# Substitutions in a minibinder against a HicA family toxin

The target is a type II toxin-antitoxin system HicA family toxin.

Target sequence: MKPPLLSGNEIIHAFLRAGYIKVGQRGSHVKLFLPAEQITLVVPNHREVDRWTLKGILKDAGIPVEKFIQLLK

Starting minibinder: MSDEEKIRRMEKIAAVAAEEISVEGASREELEEKYIDLLRALNRILNEAAIDSQPVFSARVDLQEAFLREVKEAIRELESS

The predicted pose of the binder on its target:
């Protein structure tokens, strides 16, 4: 099943709600950090983020797609 | 390990990944897996760097973008055949 097409803003917002903080940016790429778990994520802030990129981000975060979708609300 | 050594590790991993996708016979799913595996490997090295390390973060971003371009090119060739 393909995840929906998401913008970088939507992805970043979901991770901010999960407790991540923005700790850097290079061009359109935003670095997020979760202090509790010491996890770093890199999210391209594009209007449409490749689903493979999102899949990699979710694997790094250690969360299933279903949980991530709940964070989008 | 210094930031320079971390960057060299990232570059070696990306170079190996790039060579692997240039081997004929790759399916769309194999290309997706290679990209995901690369991002995870690079992110593990990024996590070893200081949170404010600009050189390691820049390399992580640059290598992701370079490899994504290669993957998209490979998919275009696959879909054109």
């Amino acid at each position: 099943m393909k995840p929906p097409l998401l913008s970088g803003n939507e992805i970043i917002h979901a991770f901010l709600r999960a407790g991540y903080i923005k700790v850097g940016q290079r061009g359109s790429h935003v670095k997020l950090f979760l202090p509790a778990e010491q996890i770093t994520l890199v999210v391209p802030n594009h209007r449409e983020v490749d689903r493979w990129t999102l899949k990699g981000i979710l694997k790094d975060a250690g969360i299933p797609v279903e949980k991530f979708i709940q964070l989008l609300k | 390990m210094s930031d320079e050594e971390k960057i060299r590790r990232m570059e070696k991993i990306a170079a190996v990944a790039a060579e692997e996708i240039s081997v004929e016979g790759a399916s769309r799913e194999e290309l997706e897996e290679k990209y995901i595996d690369l991002l995870r490997a690079l992110n593990r090295i990024l996590n070893e760097a200081a949170i404010d390390s600009q050189p390691v973060f820049s390399a992580r971003v640059d290598l992701q973008e370079a490899f994504l371009r290669e993957v998209k090119e490979a998919i275009r060739e696959l879909e054109s055949s």

All structures and binding effects described here are predicted by computer, not measured.

## 1. R40H

Binder R40 lies against target K59 and forms a salt bridge with target D60. What does R40H do?

The variant is predicted to bind better and becomes the working design. H40 still touches K59 and hydrogen-bonds to D60, while binder D37 gains a salt bridge with K59. Removing a positive charge beside that lysine probably relieves repulsion.

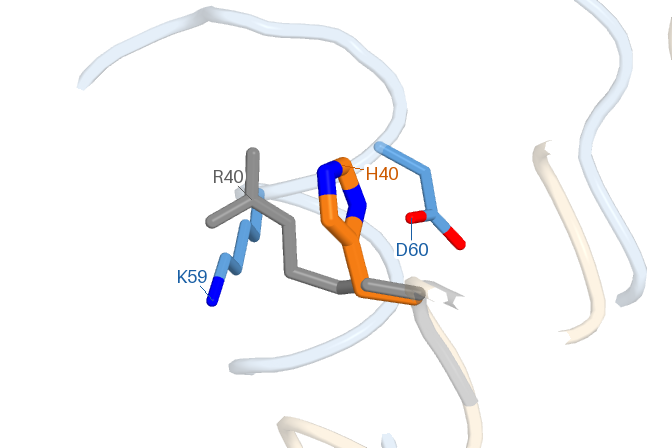
R40H with target K59 and D60; the old side chain is gray, the new one orange and target residues blue. In every panel, a dashed line is a polar contact in that particular model; the description keeps to bonds found in a majority of the models.

## 2. H40E, F57S, I75W

Binder H40 contacts target K59 and D60, F57 covers target G24, Q25, R26, K31 and V42, and I75 touches target W52. How do H40E, F57S and I75W fare together?

They are expected to reduce affinity greatly and are dropped. The model cannot place this binder reliably. Losing the broad phenylalanine ring or putting an acid beside D60 could each contribute.

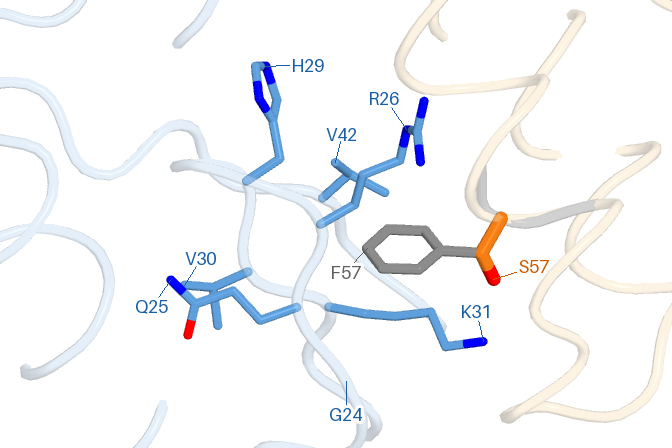
F57S, overlaid on the earlier pose, with target G24–R26, H29–K31 and V42.

## 3. R28K, F57Q, E65D

Binder R28 grazes target W52, F57 lies across the target's strands, and E65 hydrogen-bonds to target H29. What follows from R28K, F57Q and E65D?

Binding is far less likely, by the model, so the working design stays. No dependable arrangement emerges. Both variants lacking F57 fare badly, which suggests the ring matters, though neither isolates it.

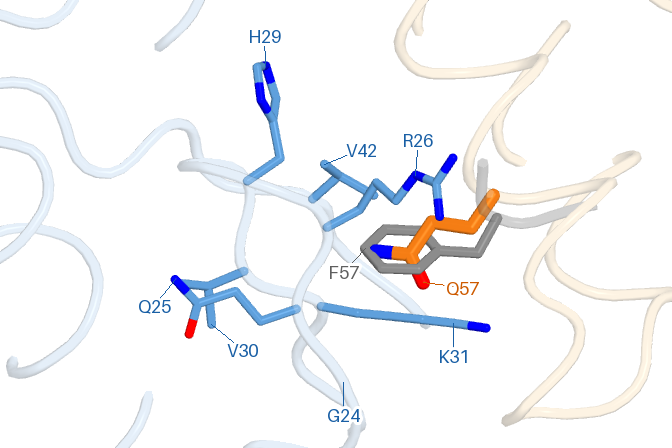
F57Q with target G24–R26, H29–K31 and V42.

## 4. D37E, I51L, V61N

Binder D37 pairs with target K59, loop residue I51 touches target V23 and F33, and V61 meets target R26 and H29. What about D37E, I51L and V61N?

This variant is predicted to bind much worse and is set aside. The substituted residues lose touch with K59, V23 and R26, and binder N43 and N47 lose their bonds to the target T40 backbone. The damage may be cumulative.

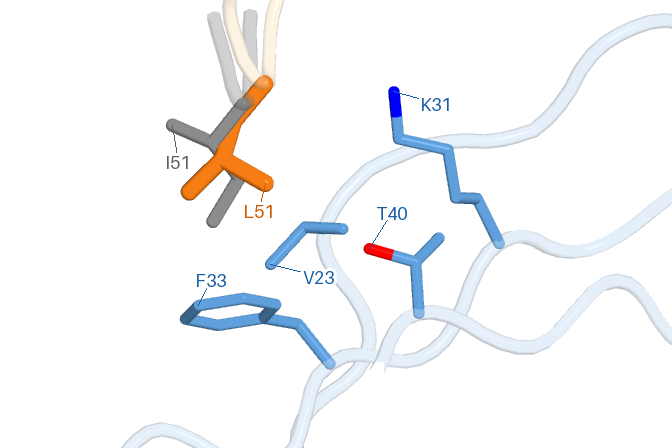
I51L with target V23, K31, F33 and T40.

## 5. N43Y

Binder N43 hydrogen-bonds to the backbone of target T40 and rests against target D60. How does N43Y compare?

It is expected to reduce affinity and is not kept. Tyrosine bonds to the backbone of D60 instead of T40. The shorter asparagine probably fits better against the edge of the target's strand.

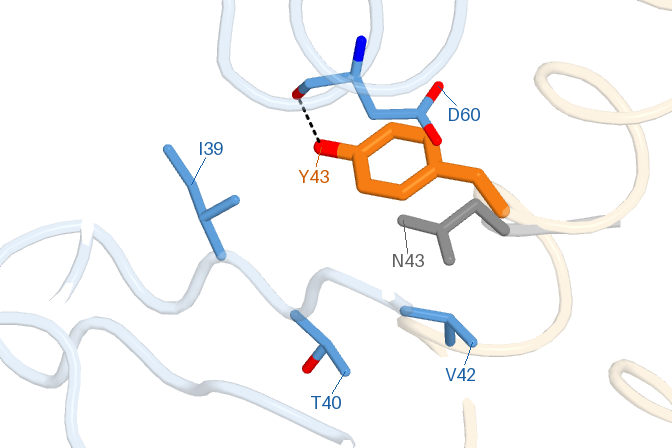
N43Y with target I39, T40, V42 and D60.

## 6. I36Y, L39Q, I51D

Binder I36 touches target W52 and K55, L39 just reaches target D60, and I51 contacts target V23, F33 and the K31 backbone. What do I36Y, L39Q and I51D bring?

The model makes binding less likely, and none is retained. Y36 adds target G56 and K59, Q39 hydrogen-bonds to G56 and D60, and D51 forms a salt bridge with K31. Position 51 loses F33 and its backbone bond, however, and binder N43 lets go of target T40. These losses may outweigh the gains.

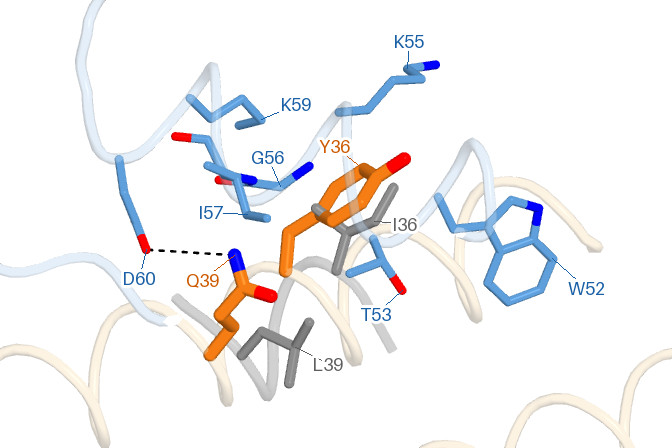
I36Y and L39Q with target W52, T53, K55–I57, K59 and D60.

## 7. V61E

Binder V61, in helix 3, sits against target R26 and H29. What happens with V61E?

The variant is predicted to bind far worse, so valine stays. The model finds no trustworthy complex. Although R26 offers an opposite charge, this spot probably needs a compact nonpolar group, since burying a carboxylate strips away its water.

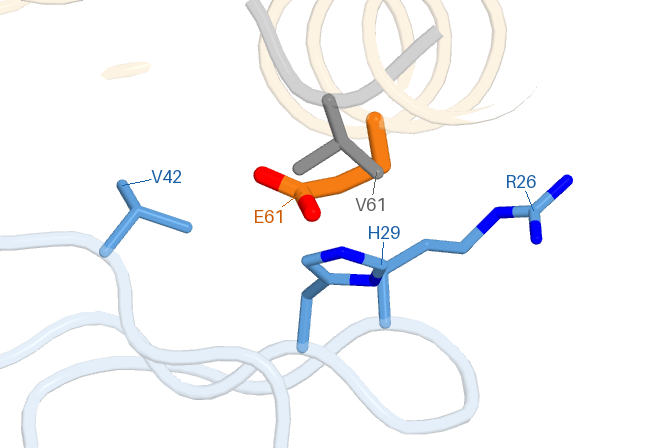
V61E with target R26, H29 and V42.

## 8. N47R

Binder N47 hydrogen-bonds to the backbone and side chain of target T40. Does N47R change things?

Predicted affinity is about the same, and the working design stands. R47 bonds to the backbone of target Q38 instead, perhaps offsetting the loss at T40.

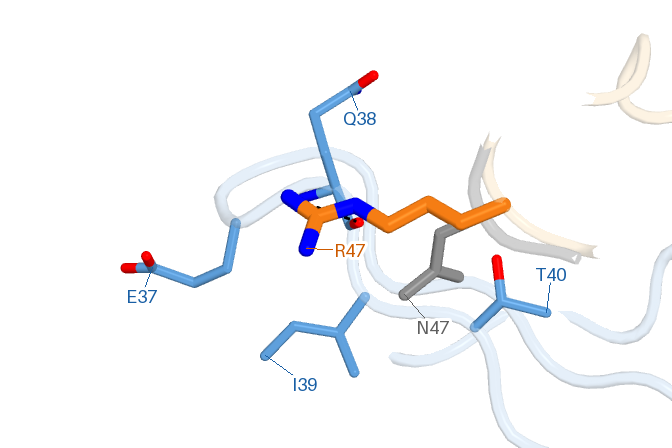
N47R with target E37, Q38, I39 and T40.

## 9. D37E, I51N, R60D

Binder D37 pairs with target K59, I51 covers target V23 and F33, and R60 leans on target V42. Where do D37E, I51N and R60D lead?

The variant is much less likely to bind, by the model, and is discarded. Its placement is too uncertain to read contacts. A polar residue facing V23 and F33 may be costly, but the other substitutions could also be responsible.

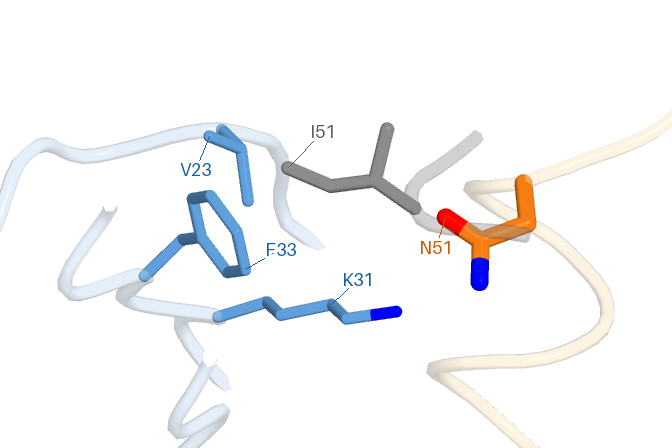
I51N with target V23, K31 and F33.

## 10. L39K

Binder L39 makes only glancing contact with target D60. What is the effect of L39K?

A large drop in affinity is expected, so it is not adopted. K39 touches target G56 and forms a salt bridge with D60, while binder E32 and Y35 lose hydrogen bonds to target W52 and T53. The new ion pair may not repay the cost of confining lysine's charged tip.

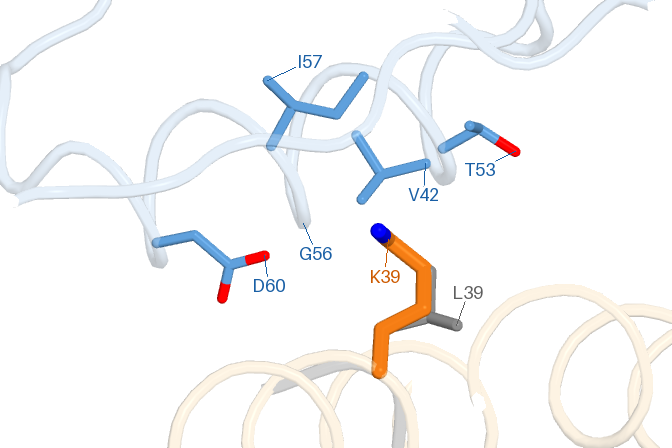
L39K with target V42, T53, G56, I57 and D60.

## 11. L39R

With binder L39 still only brushing target D60, what does L39R do?

This variant is predicted to bind better and becomes the working design. R39 hydrogen-bonds to the backbone of target V42, and binder E33 pairs with target K55, although the Y35 bond to target T53 and the I75 contact with target W52 disappear. Arginine's longer, flat-ended side chain apparently reaches a partner that lysine misses, so charge alone is not the explanation.

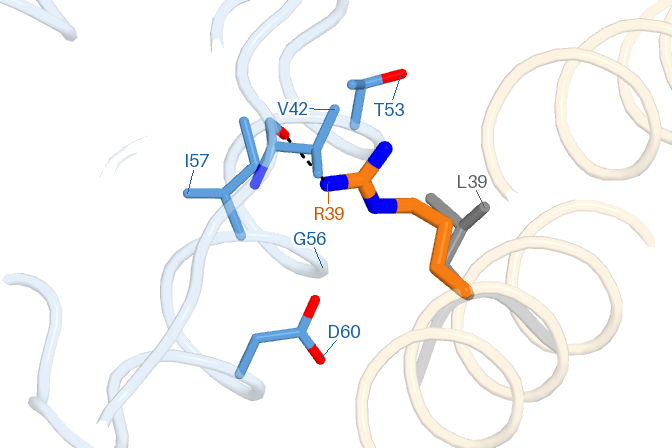
L39R with target V42, T53, G56, I57 and D60.

## 12. I36V

Binder I36 now touches target W52, K55 and G56. How does I36V fare?

Expected affinity hardly moves, and the substitution is left out. V36 keeps only G56, while binder K72 settles against W52. Isoleucine's extra carbon seems to add little.

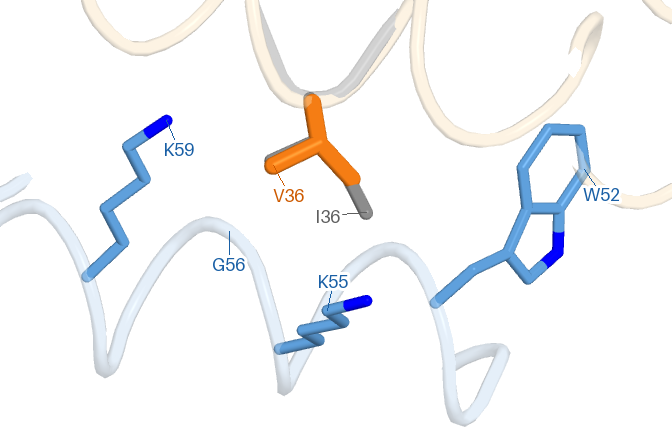
I36V with target W52, K55, G56 and K59.

## 13. E32P

Binder E32, in helix 2, rests on target W52. What comes of E32P?

Binding is about as likely, by the model, and the working design is unchanged. Proline also touches W52, and binder Y35 regains its bond to target T53. Proline often disrupts helices but appears tolerated here, and the acid seems dispensable.

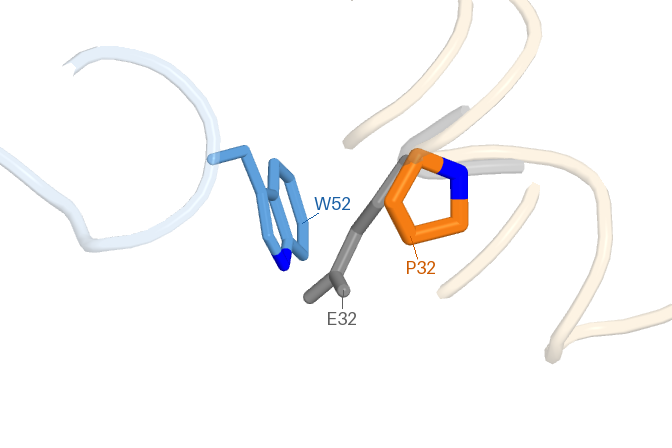
E32P with target W52.

## 14. E32G, I36V, N47Q

Binder E32 touches target W52, I36 meets target W52, K55 and G56, and N47 bonds to target Q38 and T40. What do E32G, I36V and N47Q do together?

They are expected to enhance affinity, and all three enter the working design. G32 scarcely reaches W52, V36 contacts W52 and K55, and Q47 lies against T40 and bonds to its backbone. Binder Y35 recovers its bond to target T53, while binder L68 and V71 leave W52. I36V alone is neutral, so the gain presumably involves the others or the combination; the contacts do not settle which.

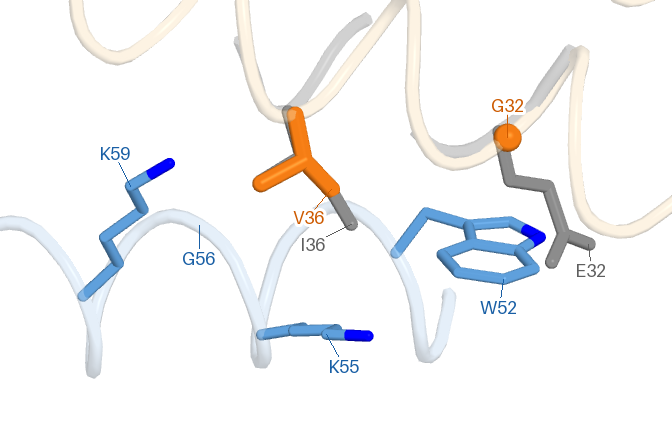
I36V and E32G with target W52, K55, G56 and K59.

## 15. Y35F, I51L, S58N

Binder Y35 touches target W52 and hydrogen-bonds to target T53, I51 covers target V23 and F33, and S58 bonds to target R26. How do Y35F, I51L and S58N compare?

The variant is predicted to bind about equally well and is not carried forward. All three keep their packing but the bonds to T53 and R26 go, while binder R39 gains contacts with target G56 and I57. Packing may matter more here than the hydroxyls. Leucine retains V23 this time, so its fit seems to depend on context.

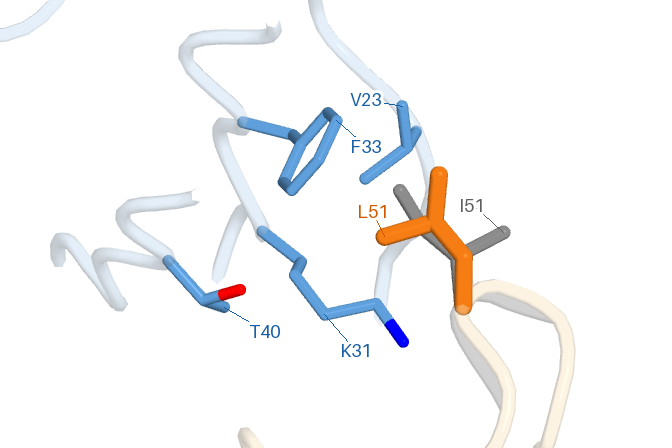
I51L with target V23, K31, F33 and T40.

## 16. S58N

Binder S58 touches and hydrogen-bonds to target R26. What does S58N do alone?

Predicted affinity stays level, and serine remains. N58 touches R26 without the hydrogen bond, suggesting that bond contributes little.

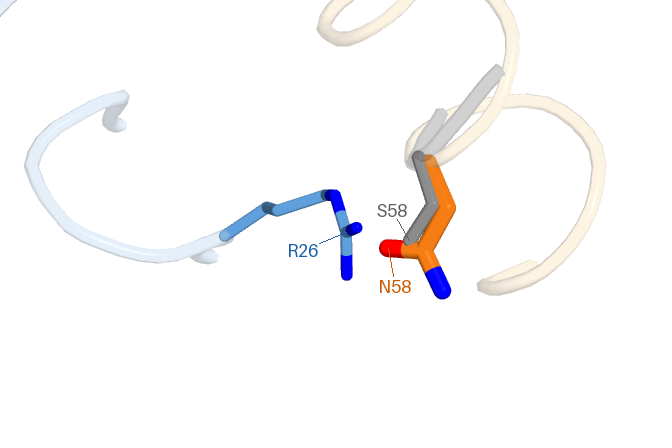
S58N with target R26.

## What does this target want from a binder?

The best design is variant 14, carrying E32G, I36V, L39R, R40H and N47Q. It is predicted to bind far better than the start.

Final sequence: MSDEEKIRRMEKIAAVAAEEISVEGASREELGEKYVDLRHALNRILQEAAIDSQPVFSARVDLQEAFLREVKEAIRELESS

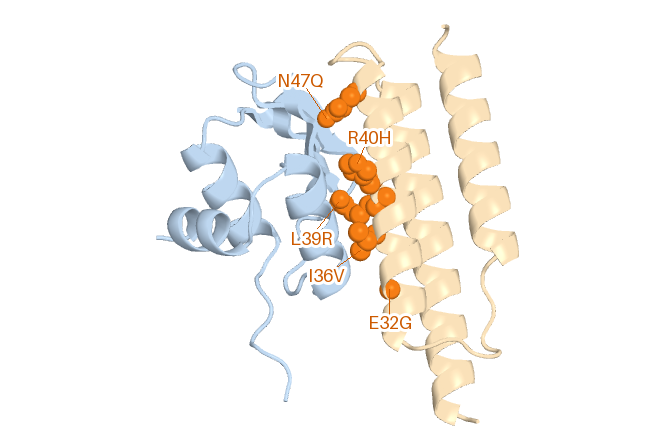
The final complex, with the target pale blue, the binder pale orange and side chains that differ from the start as orange spheres.

Against the target's strands, the predictions favor nonpolar binder side chains: compact V61 at target R26 and H29, isoleucine or leucine at 51 against target V23 and F33, and aromatic F57 across the sheet. The evidence for 51 and 57 comes only from combined substitutions.

Along binder helix 2, they favor hydrogen bonds to the target backbone, from R39 to target V42 and from the amides N43 and Q47 to target T40. Binder H40 suits neighboring target K59 and D60, binder acids at 33 and 37 pair with target lysines, and an aromatic at 35 covers target W52 and T53. Binder positions 32, 36 and 58 tolerate some change.

The predictions argue against glutamate at binder position 61, lysine at 39, tyrosine at 43 and, less certainly, a positive charge at 40 or polar residues at 51 and 57.